# Fitting a minibinder to a DUF393 protein

A tryptophan sits in a loop at one end of this binding site, its broad ring available to a partner. It belongs to our target, a bacterial DUF393 domain-containing protein. From there the site runs across helices rich in leucine and phenylalanine to a patch of charged side chains.

The target sequence: MTAHVTVWFDGACPLCQREIALMRRLDRRGAIRFVDLRLPDATCPIDRAALLARFHAEENGRLLSGAAAFGAMWRAIPLLRPFGLLAGWPPLAPAFEVAYRRFLHLRPRLQKLFR

We start from an 83-residue minibinder that meets the site with two helices: DIDDLILLLIRIRLMIEAIESGIDAVERRLRRRRDDDDDDYYYDDDEDEEARIRRMIRMAYRVLKEAKRLERILERIIRELRQ

The two are predicted to dock like this:
Amino acid sequence: MTAHVTVWFDGACPLCQREIALMRRLDRRGAIRFVDLRLPDATCPIDRAALLARFHAEENGRLLSGAAAFGAMWRAIPLLRPFGLLAGWPPLAPAFEVAYRRFLHLRPRLQKLFR
Amino acid sequence: DIDDLILLLIRIRLMIEAIESGIDAVERRLRRRRDDDDDDYYYDDDEDEEARIRRMIRMAYRVLKEAKRLERILERIIRELRQ
């Protein structure tokens, strides 16, 4: 059911590193390949600036961004799969995208508060 | 690490808001369909689609319940760690 998923993240972002570290720990099957955009050999399917501007994931050959990308990542982790299924369900997907954008708005303040 | 727990709590709260908002929007759309339908026309495709939507809504309510339980657990743990 779950295919290989690739996730691109900003290795220079401490908040991103914390979230990715948690996802690595939960991904016990190793179903997710995590690509650090700050490494010089990172493979980029689109322009690096676009990958840094929004969260991206590739699932079953499809490049997804924002909340849809989080949904793909969650679907690869059995514990989080129900959240991923809801995030990928078209009638609910817009609500998850709103939540993603709200988190992006909070992100600078969260990074300042935690570090 | 308490910072990781706080980050998880923020994420779960955003997920709860997304699920609640999405359920509300879908349920309003289902009510609008019923209110607008003044004739007896009935199609198998419409009934199948509504059934799929209602199954997904039931799943969404189950996930929402578990997310709210996790939220309360995280709040308690964070409170205890901060004393």

All structures here are computed, and each change in binding reflects a model's assessment of the predicted interface, with nothing measured. Each round makes one or more swaps in the binder and compares the result with the running best, initially the starting design.

## Round 1: I53D

Binder Ile53, in the second helix, rests against the target's loop tryptophan, Trp89. With I53D, the binder is predicted to hold the target much more loosely, so the swap is dropped.

Aspartate still reaches the ring, but the first helix loses contacts with target Phe70, Phe83 and Phe103. A carboxylate is costly to shield from water, and probably makes a poor substitute for hydrocarbon against an aromatic face.

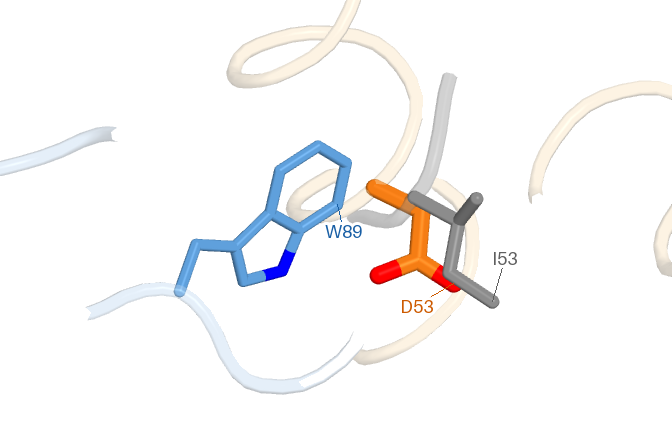
I53D beside target Trp89, with the old side chain in gray, the new one in orange and target residues in blue. Dashes in these pictures mark polar contacts in a single prediction; only those that persist from model to model count as bonds in the text.

## Round 2: D1L

Asp1, at the binder's tip, forms a salt bridge with target Arg18. Per the model, binding after D1L moves downward, and the running best stands.

Leucine finds no lasting partner, while contacts with target Phe83 and Phe103 fade. This exposed end may simply prefer a polar residue to a greasy one.

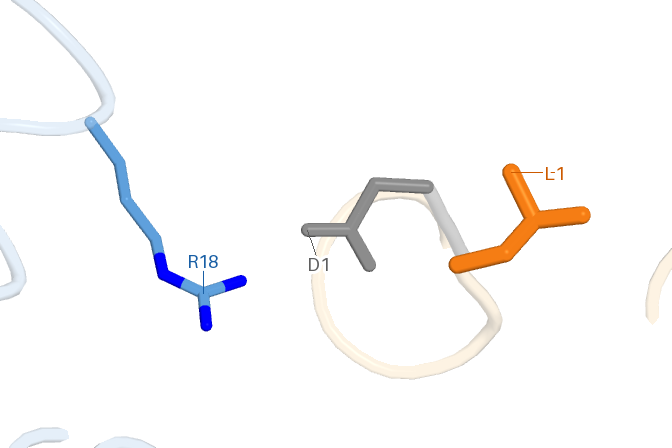
D1L near target Arg18.

## Round 3: L14I

Binder Leu14, in the first helix, lies against target Arg102 and Phe103. The L14I variant has lower predicted affinity than the running best and is set aside.

Isoleucine keeps Phe103 and trades Arg102 for target Ala99, but binder Leu7 and Arg11 both lose hold of Phe103. Branching right beside the backbone may disturb how this stretch of helix seats.

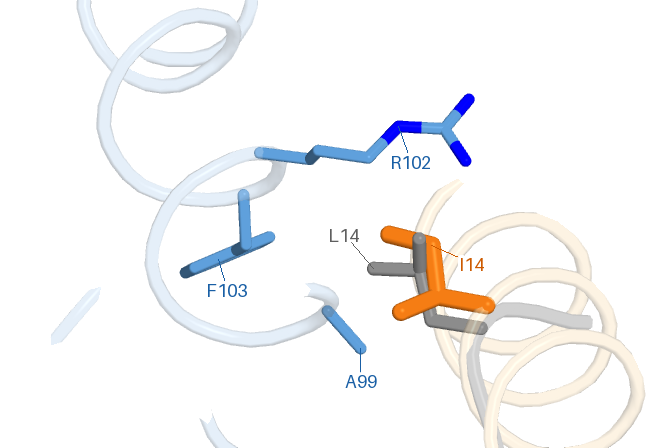
L14I with target Ala99, Arg102 and Phe103.

## Round 4: A18L

Binder Ala18 tucks its methyl group against target Ala95 and Phe96. With A18L, the binder is expected to bind far more loosely, and alanine stays.

The model can no longer place the binder reliably, so there are no new contacts to read. The helices likely approach too closely here to admit three more carbons.

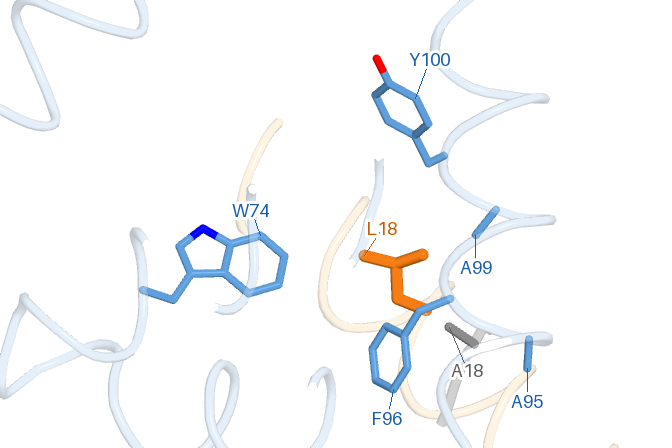
A18L among target Trp74, Ala95, Phe96, Ala99 and Tyr100.

## Round 5: D1N + R11Y

Binder Asp1 pairs with target Arg18, while binder Arg11 forms a salt bridge with target Glu19 and leans on Phe70 and Phe103. After D1N + R11Y, modelled binding moves neither up nor down to any clear degree. The running best is unchanged.

Asn1 has no regular partner. Tyr11 hydrogen-bonds to Glu19 and lies against both it and Phi103's ring, plausibly covering much of arginine's role. Both original salt bridges can thus go in this combination, suggesting that round 2 involves more than a lost charge.

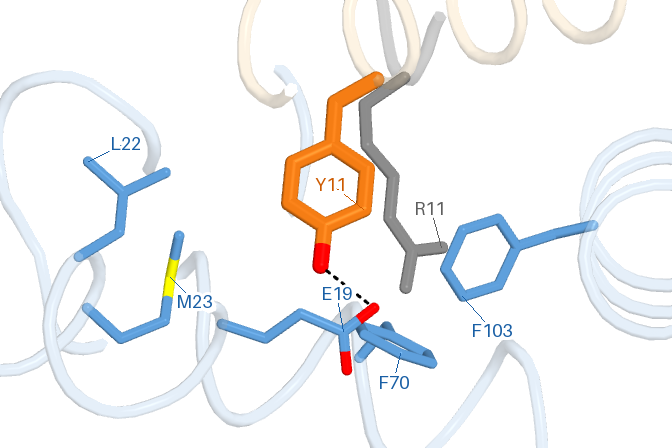
R11Y with target Glu19, Leu22, Met23, Phe70 and Phe103.

## Round 6: M15I

Binder Met15, midway along the first helix, sits against target Trp74 and Phe83. Predicted affinity is higher for M15I, which becomes the running best.

Isoleucine touches the same two rings, so the contacts alone do not explain the gain. One possibility is that a compact, stiffer side chain fills the space while giving up less freedom than flexible methionine.

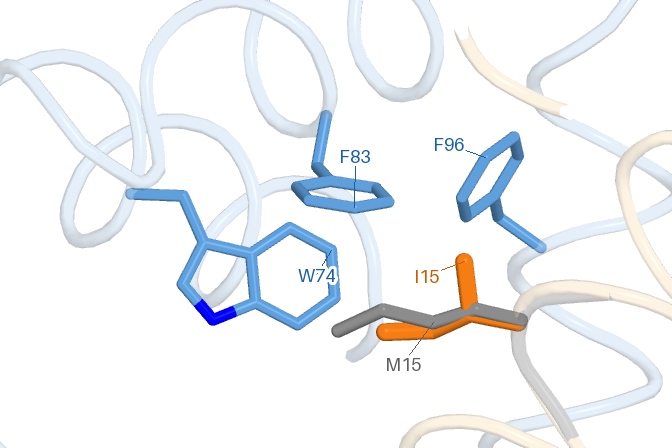
M15I among target Trp74, Phe83 and Phe96.

## Round 7: R11K + E17D

Binder Arg11 bridges to target Glu19 beside Phe70 and Phe103, and binder Glu17 bridges to target Arg102. With R11K + E17D, the binder is predicted to bind about as tightly as the running best, which we keep.

Lysine preserves the Glu19 salt bridge and the Phe103 contact. Aspartate, one carbon shorter than glutamate, no longer engages the target, suggesting that the Arg102 pairing is dispensable in this setting.

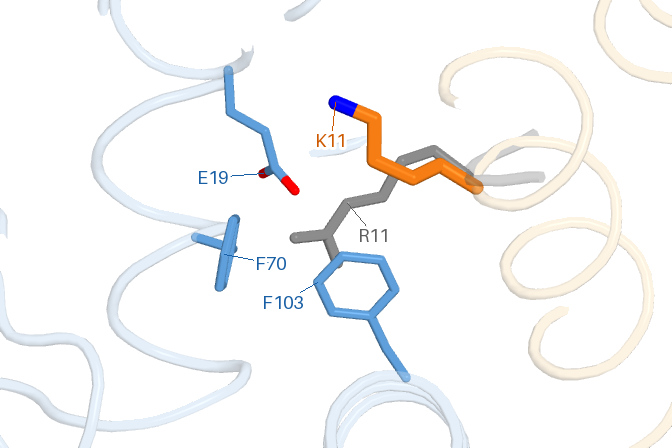
R11K with target Glu19, Phe70 and Phe103.

## Round 8: D3V + A67M

Binder Asp3 pairs with target Arg18 and touches Phe114; binder Ala67, in the second helix, meets target Phe83. Per the model, D3V + A67M sends binding sharply downward, and neither swap is kept.

Val3 retains Phe114 but cannot form the salt bridge. Met67 still meets Phe83, while binder Leu7 and Ile10 lose target Phe103. The missing charge, the added bulk or both could be responsible.

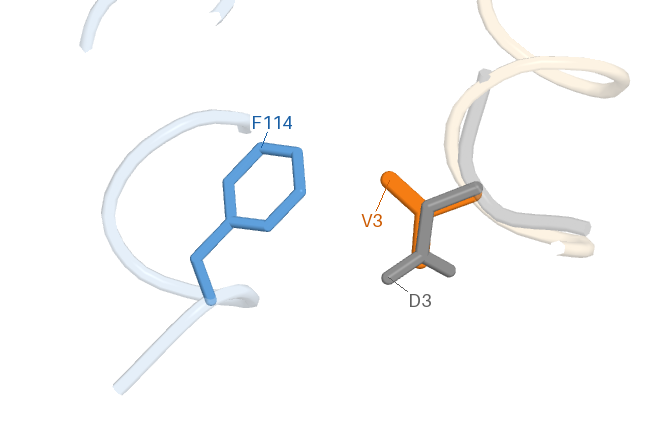
D3V near target Phe114, with the old binder laid onto the new pose.

## Round 9: V63A

Binder Val63, in the second helix, nestles against target Phe83 and Leu86. The V63A variant has lower computed affinity, so valine remains.

Alanine reaches Phe83 but falls short of Leu86. Removing two methyl groups plausibly leaves a gap that the neighbors, in this design, do not adequately fill.

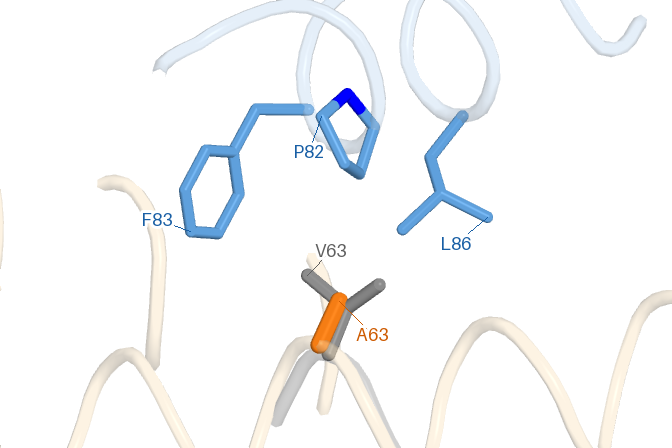
V63A with target Pro82, Phe83 and Leu86.

## Round 10: V63F

The same binder valine, against target Phe83 and Leu86, now becomes an aromatic residue. With V63F, the binder is predicted to bind much more loosely, and the swap is discarded.

No dependable arrangement of the complex emerges. A rigid ring probably needs more room than this position offers.

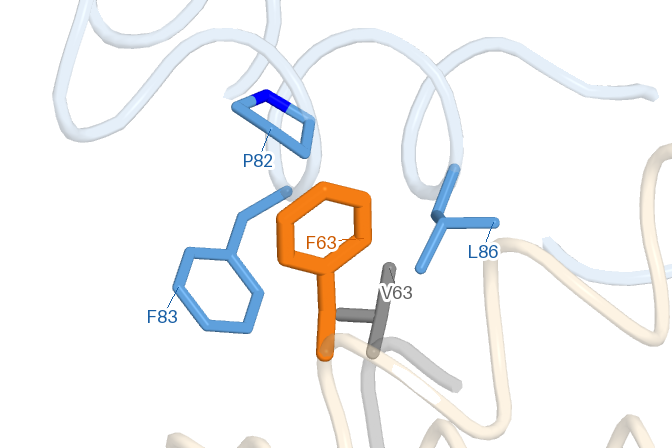
V63F beside target Pro82, Phe83 and Leu86.

## Round 11: I19M + G22Q

Binder Ile19 contacts target Leu86 and Phe96, while binder Gly22, a turn further on, only grazes target Leu92 and Ala95. Modelled binding falls steeply after I19M + G22Q, leaving the running best in place.

The binder's position again becomes uncertain. Glutamine may crowd a spot where glycine allows a close approach, but methionine's share in the loss cannot be separated out.

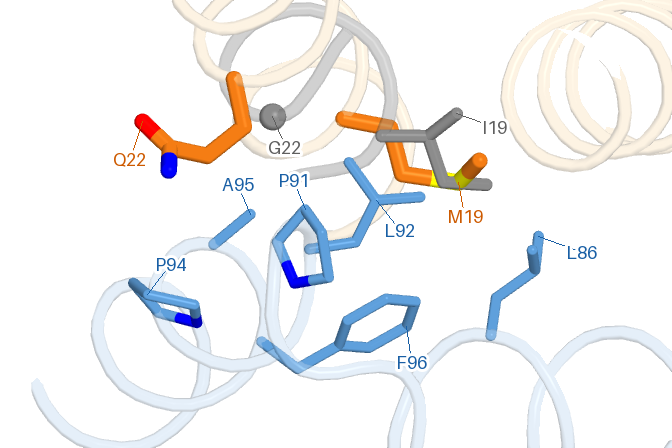
I19M + G22Q with target Leu86, Pro91, Leu92, Pro94, Ala95 and Phe96.

## Round 12: M56I + A60L

In the binder's second helix, Met56 lies on target Trp89 and Ala60 on target Leu86. Predicted affinity for M56I + A60L is far lower, and we keep neither swap.

The model finds no convincing way to seat this variant. Enlarging a contacting alanine recalls round 4 and suggests crowding, although isoleucine might also fit the tryptophan poorly.

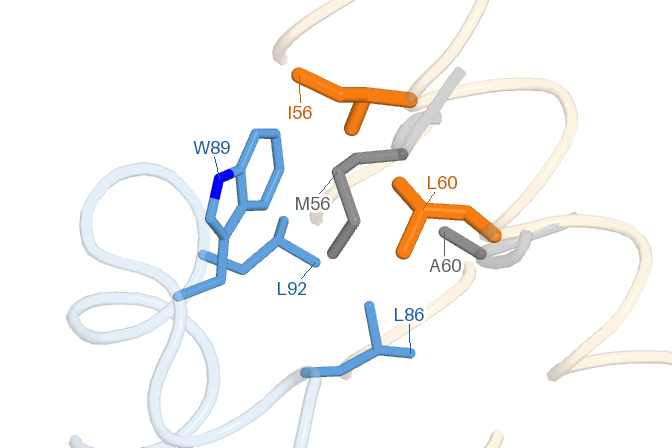
M56I + A60L with target Leu86, Trp89 and Leu92.

## Round 13: L14F

In the running best, binder Leu14 touches target Phe103. With L14F, the binder is expected to bind much like the running best, so leucine stays.

The new ring reaches target Ala99, Arg102, Phe103 and Leu106, while binder Leu7 loses Phe103 and binder Ala18 loses Ala95. Gains and losses may cancel. Alongside round 3, this suggests that the position tolerates bulk better than branching near the backbone.

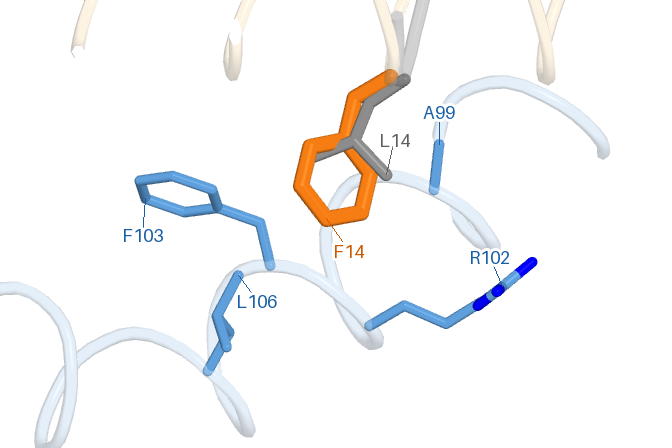
L14F among target Ala99, Arg102, Phe103 and Leu106.

## Round 14: D4M + E66Y

Binder Asp4 is salt-bridged to target Arg18, while binder Glu66, in the second helix, has no consistent partner on the target. Per the model, binding after D4M + E66Y moves upward. This variant, still carrying Ile15, becomes the running best.

Met4 lies along target Arg18, Ala21 and Leu22, and binder Asp1 and Asp3 continue to pair with the arginine. Tyr66 covers target Pro82 and Phe83 and hydrogen-bonds to the backbone of target Leu79. Both swaps plausibly bury more nonpolar surface, but neither can claim the gain alone.

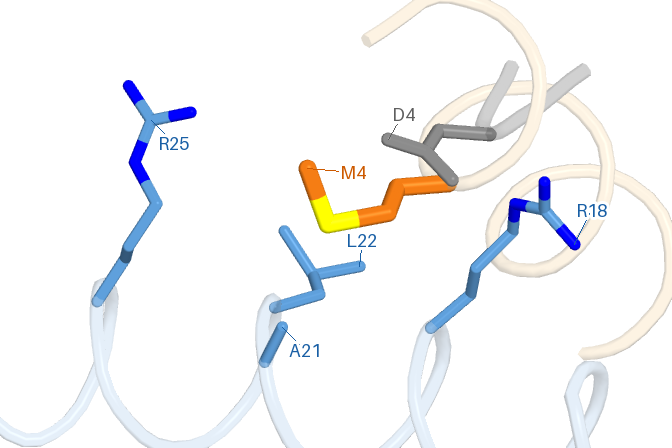
D4M with target Arg18, Ala21, Leu22 and Arg25.

## Round 15: I19L + V63S

Binder Ile19 touches target Leu86 and Phe96; binder Val63 now touches target Pro82, Phe83 and Leu86. The I19L + V63S variant has similar predicted affinity and does not replace the running best.

Serine retains only Phe83, but Leu19 adds that ring to its contacts, and binder Met59 reaches Leu86. This repacking, or the presence of Tyr66, may explain why a small residue at 63 is tolerated here when alanine was not in round 9.

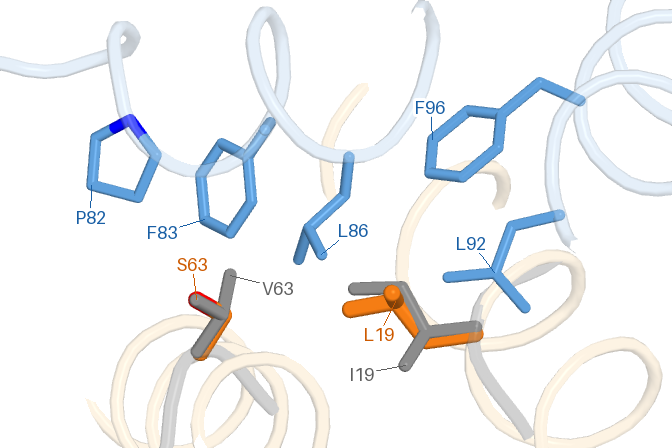
I19L + V63S with target Pro82, Phe83, Leu86, Leu92 and Phe96.

## Round 16: I53D + V63S

Binder Ile53 rests on target Trp89, and binder Val63 on target Pro82, Phe83 and Leu86. With I53D + V63S, the binder is predicted to bind far more loosely, and both swaps are dropped.

Asp53 remains beside the tryptophan, Ser63 keeps only Phe83, and binder Tyr66 loses its hydrogen bond to the target backbone. Round 1 makes aspartate the likelier cause, though serine, now without Leu19, may contribute.

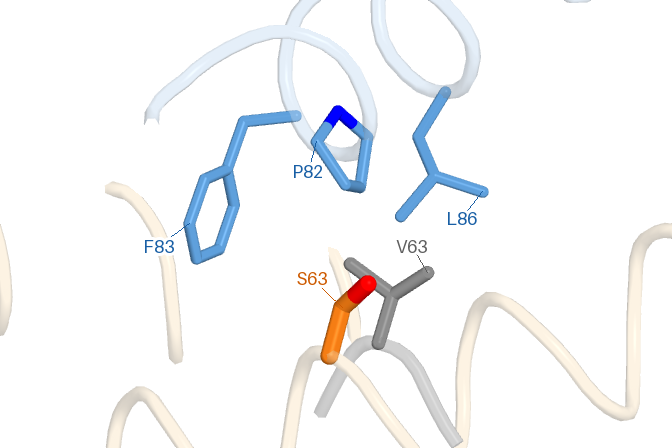
V63S beside target Pro82, Phe83 and Leu86.

## Round 17: L7I + S21E

In the binder's first helix, Leu7 contacts target Leu15 and Phe114, while Ser21 just brushes target Ala95. Modelled binding after L7I + S21E stays roughly level, and the running best stands.

Ile7 keeps both partners and adds target Arg18 and Glu19. Glu21 makes no lasting contact. A similar hydrophobe at one position and a peripheral change at the other apparently disturb little.

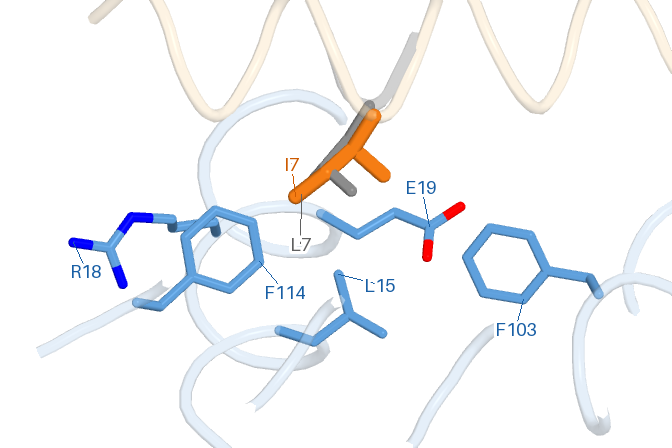
L7I with target Leu15, Arg18, Glu19, Phe103 and Phe114.

## What this target wants

The best design overall comes from round 14 and carries D4M + M15I + E66Y. Its interface is modelled with confidence, and it is predicted to bind far better than the start.

Its sequence: DIDMLILLLIRIRLIIEAIESGIDAVERRLRRRRDDDDDDYYYDDDEDEEARIRRMIRMAYRVLKYAKRLERILERIIRELRQ

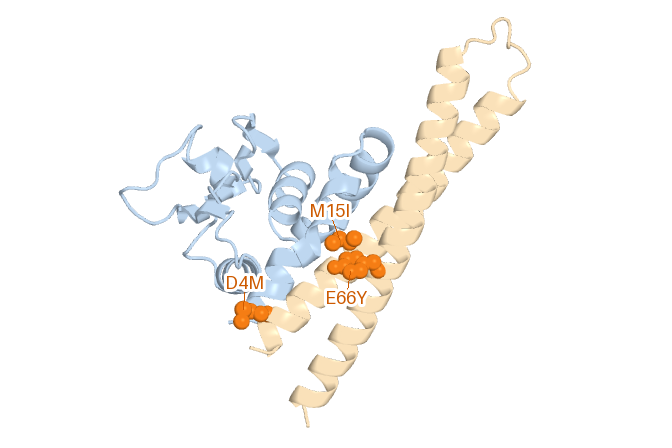
The final complex, with the target in pale blue, the binder in pale orange and side chains that differ from the start as orange spheres.

The predictions favor a closely fitted hydrophobic core. In the binder's first helix, that means isoleucine at 15 against target Trp74 and Phe83, leucine or phenylalanine at 14 against target Phe103, and an aliphatic residue at 19. In the second, they favor a hydrophobe at 53 on target Trp89 and valine at 63, where serine passes only in one combination. Methionine at 4 and tyrosine at 66, supported as a pair, extend the covered surface.

Polar positions appear more flexible. Binder position 11 engages target Glu19 as arginine, lysine or tyrosine in the combinations tried, and the final design keeps Asp1 and Asp3 beside target Arg18.

The predictions argue against aspartate at binder position 53, leucine at 1, isoleucine at 14 and added bulk at 18 or 63. Keeping binder Gly22, Ala60 and Ala67 small is also prudent, though that evidence comes only from paired swaps. Above all, they favor side chains sized to the space available, since extra hydrophobic bulk alone does not ensure tighter predicted binding.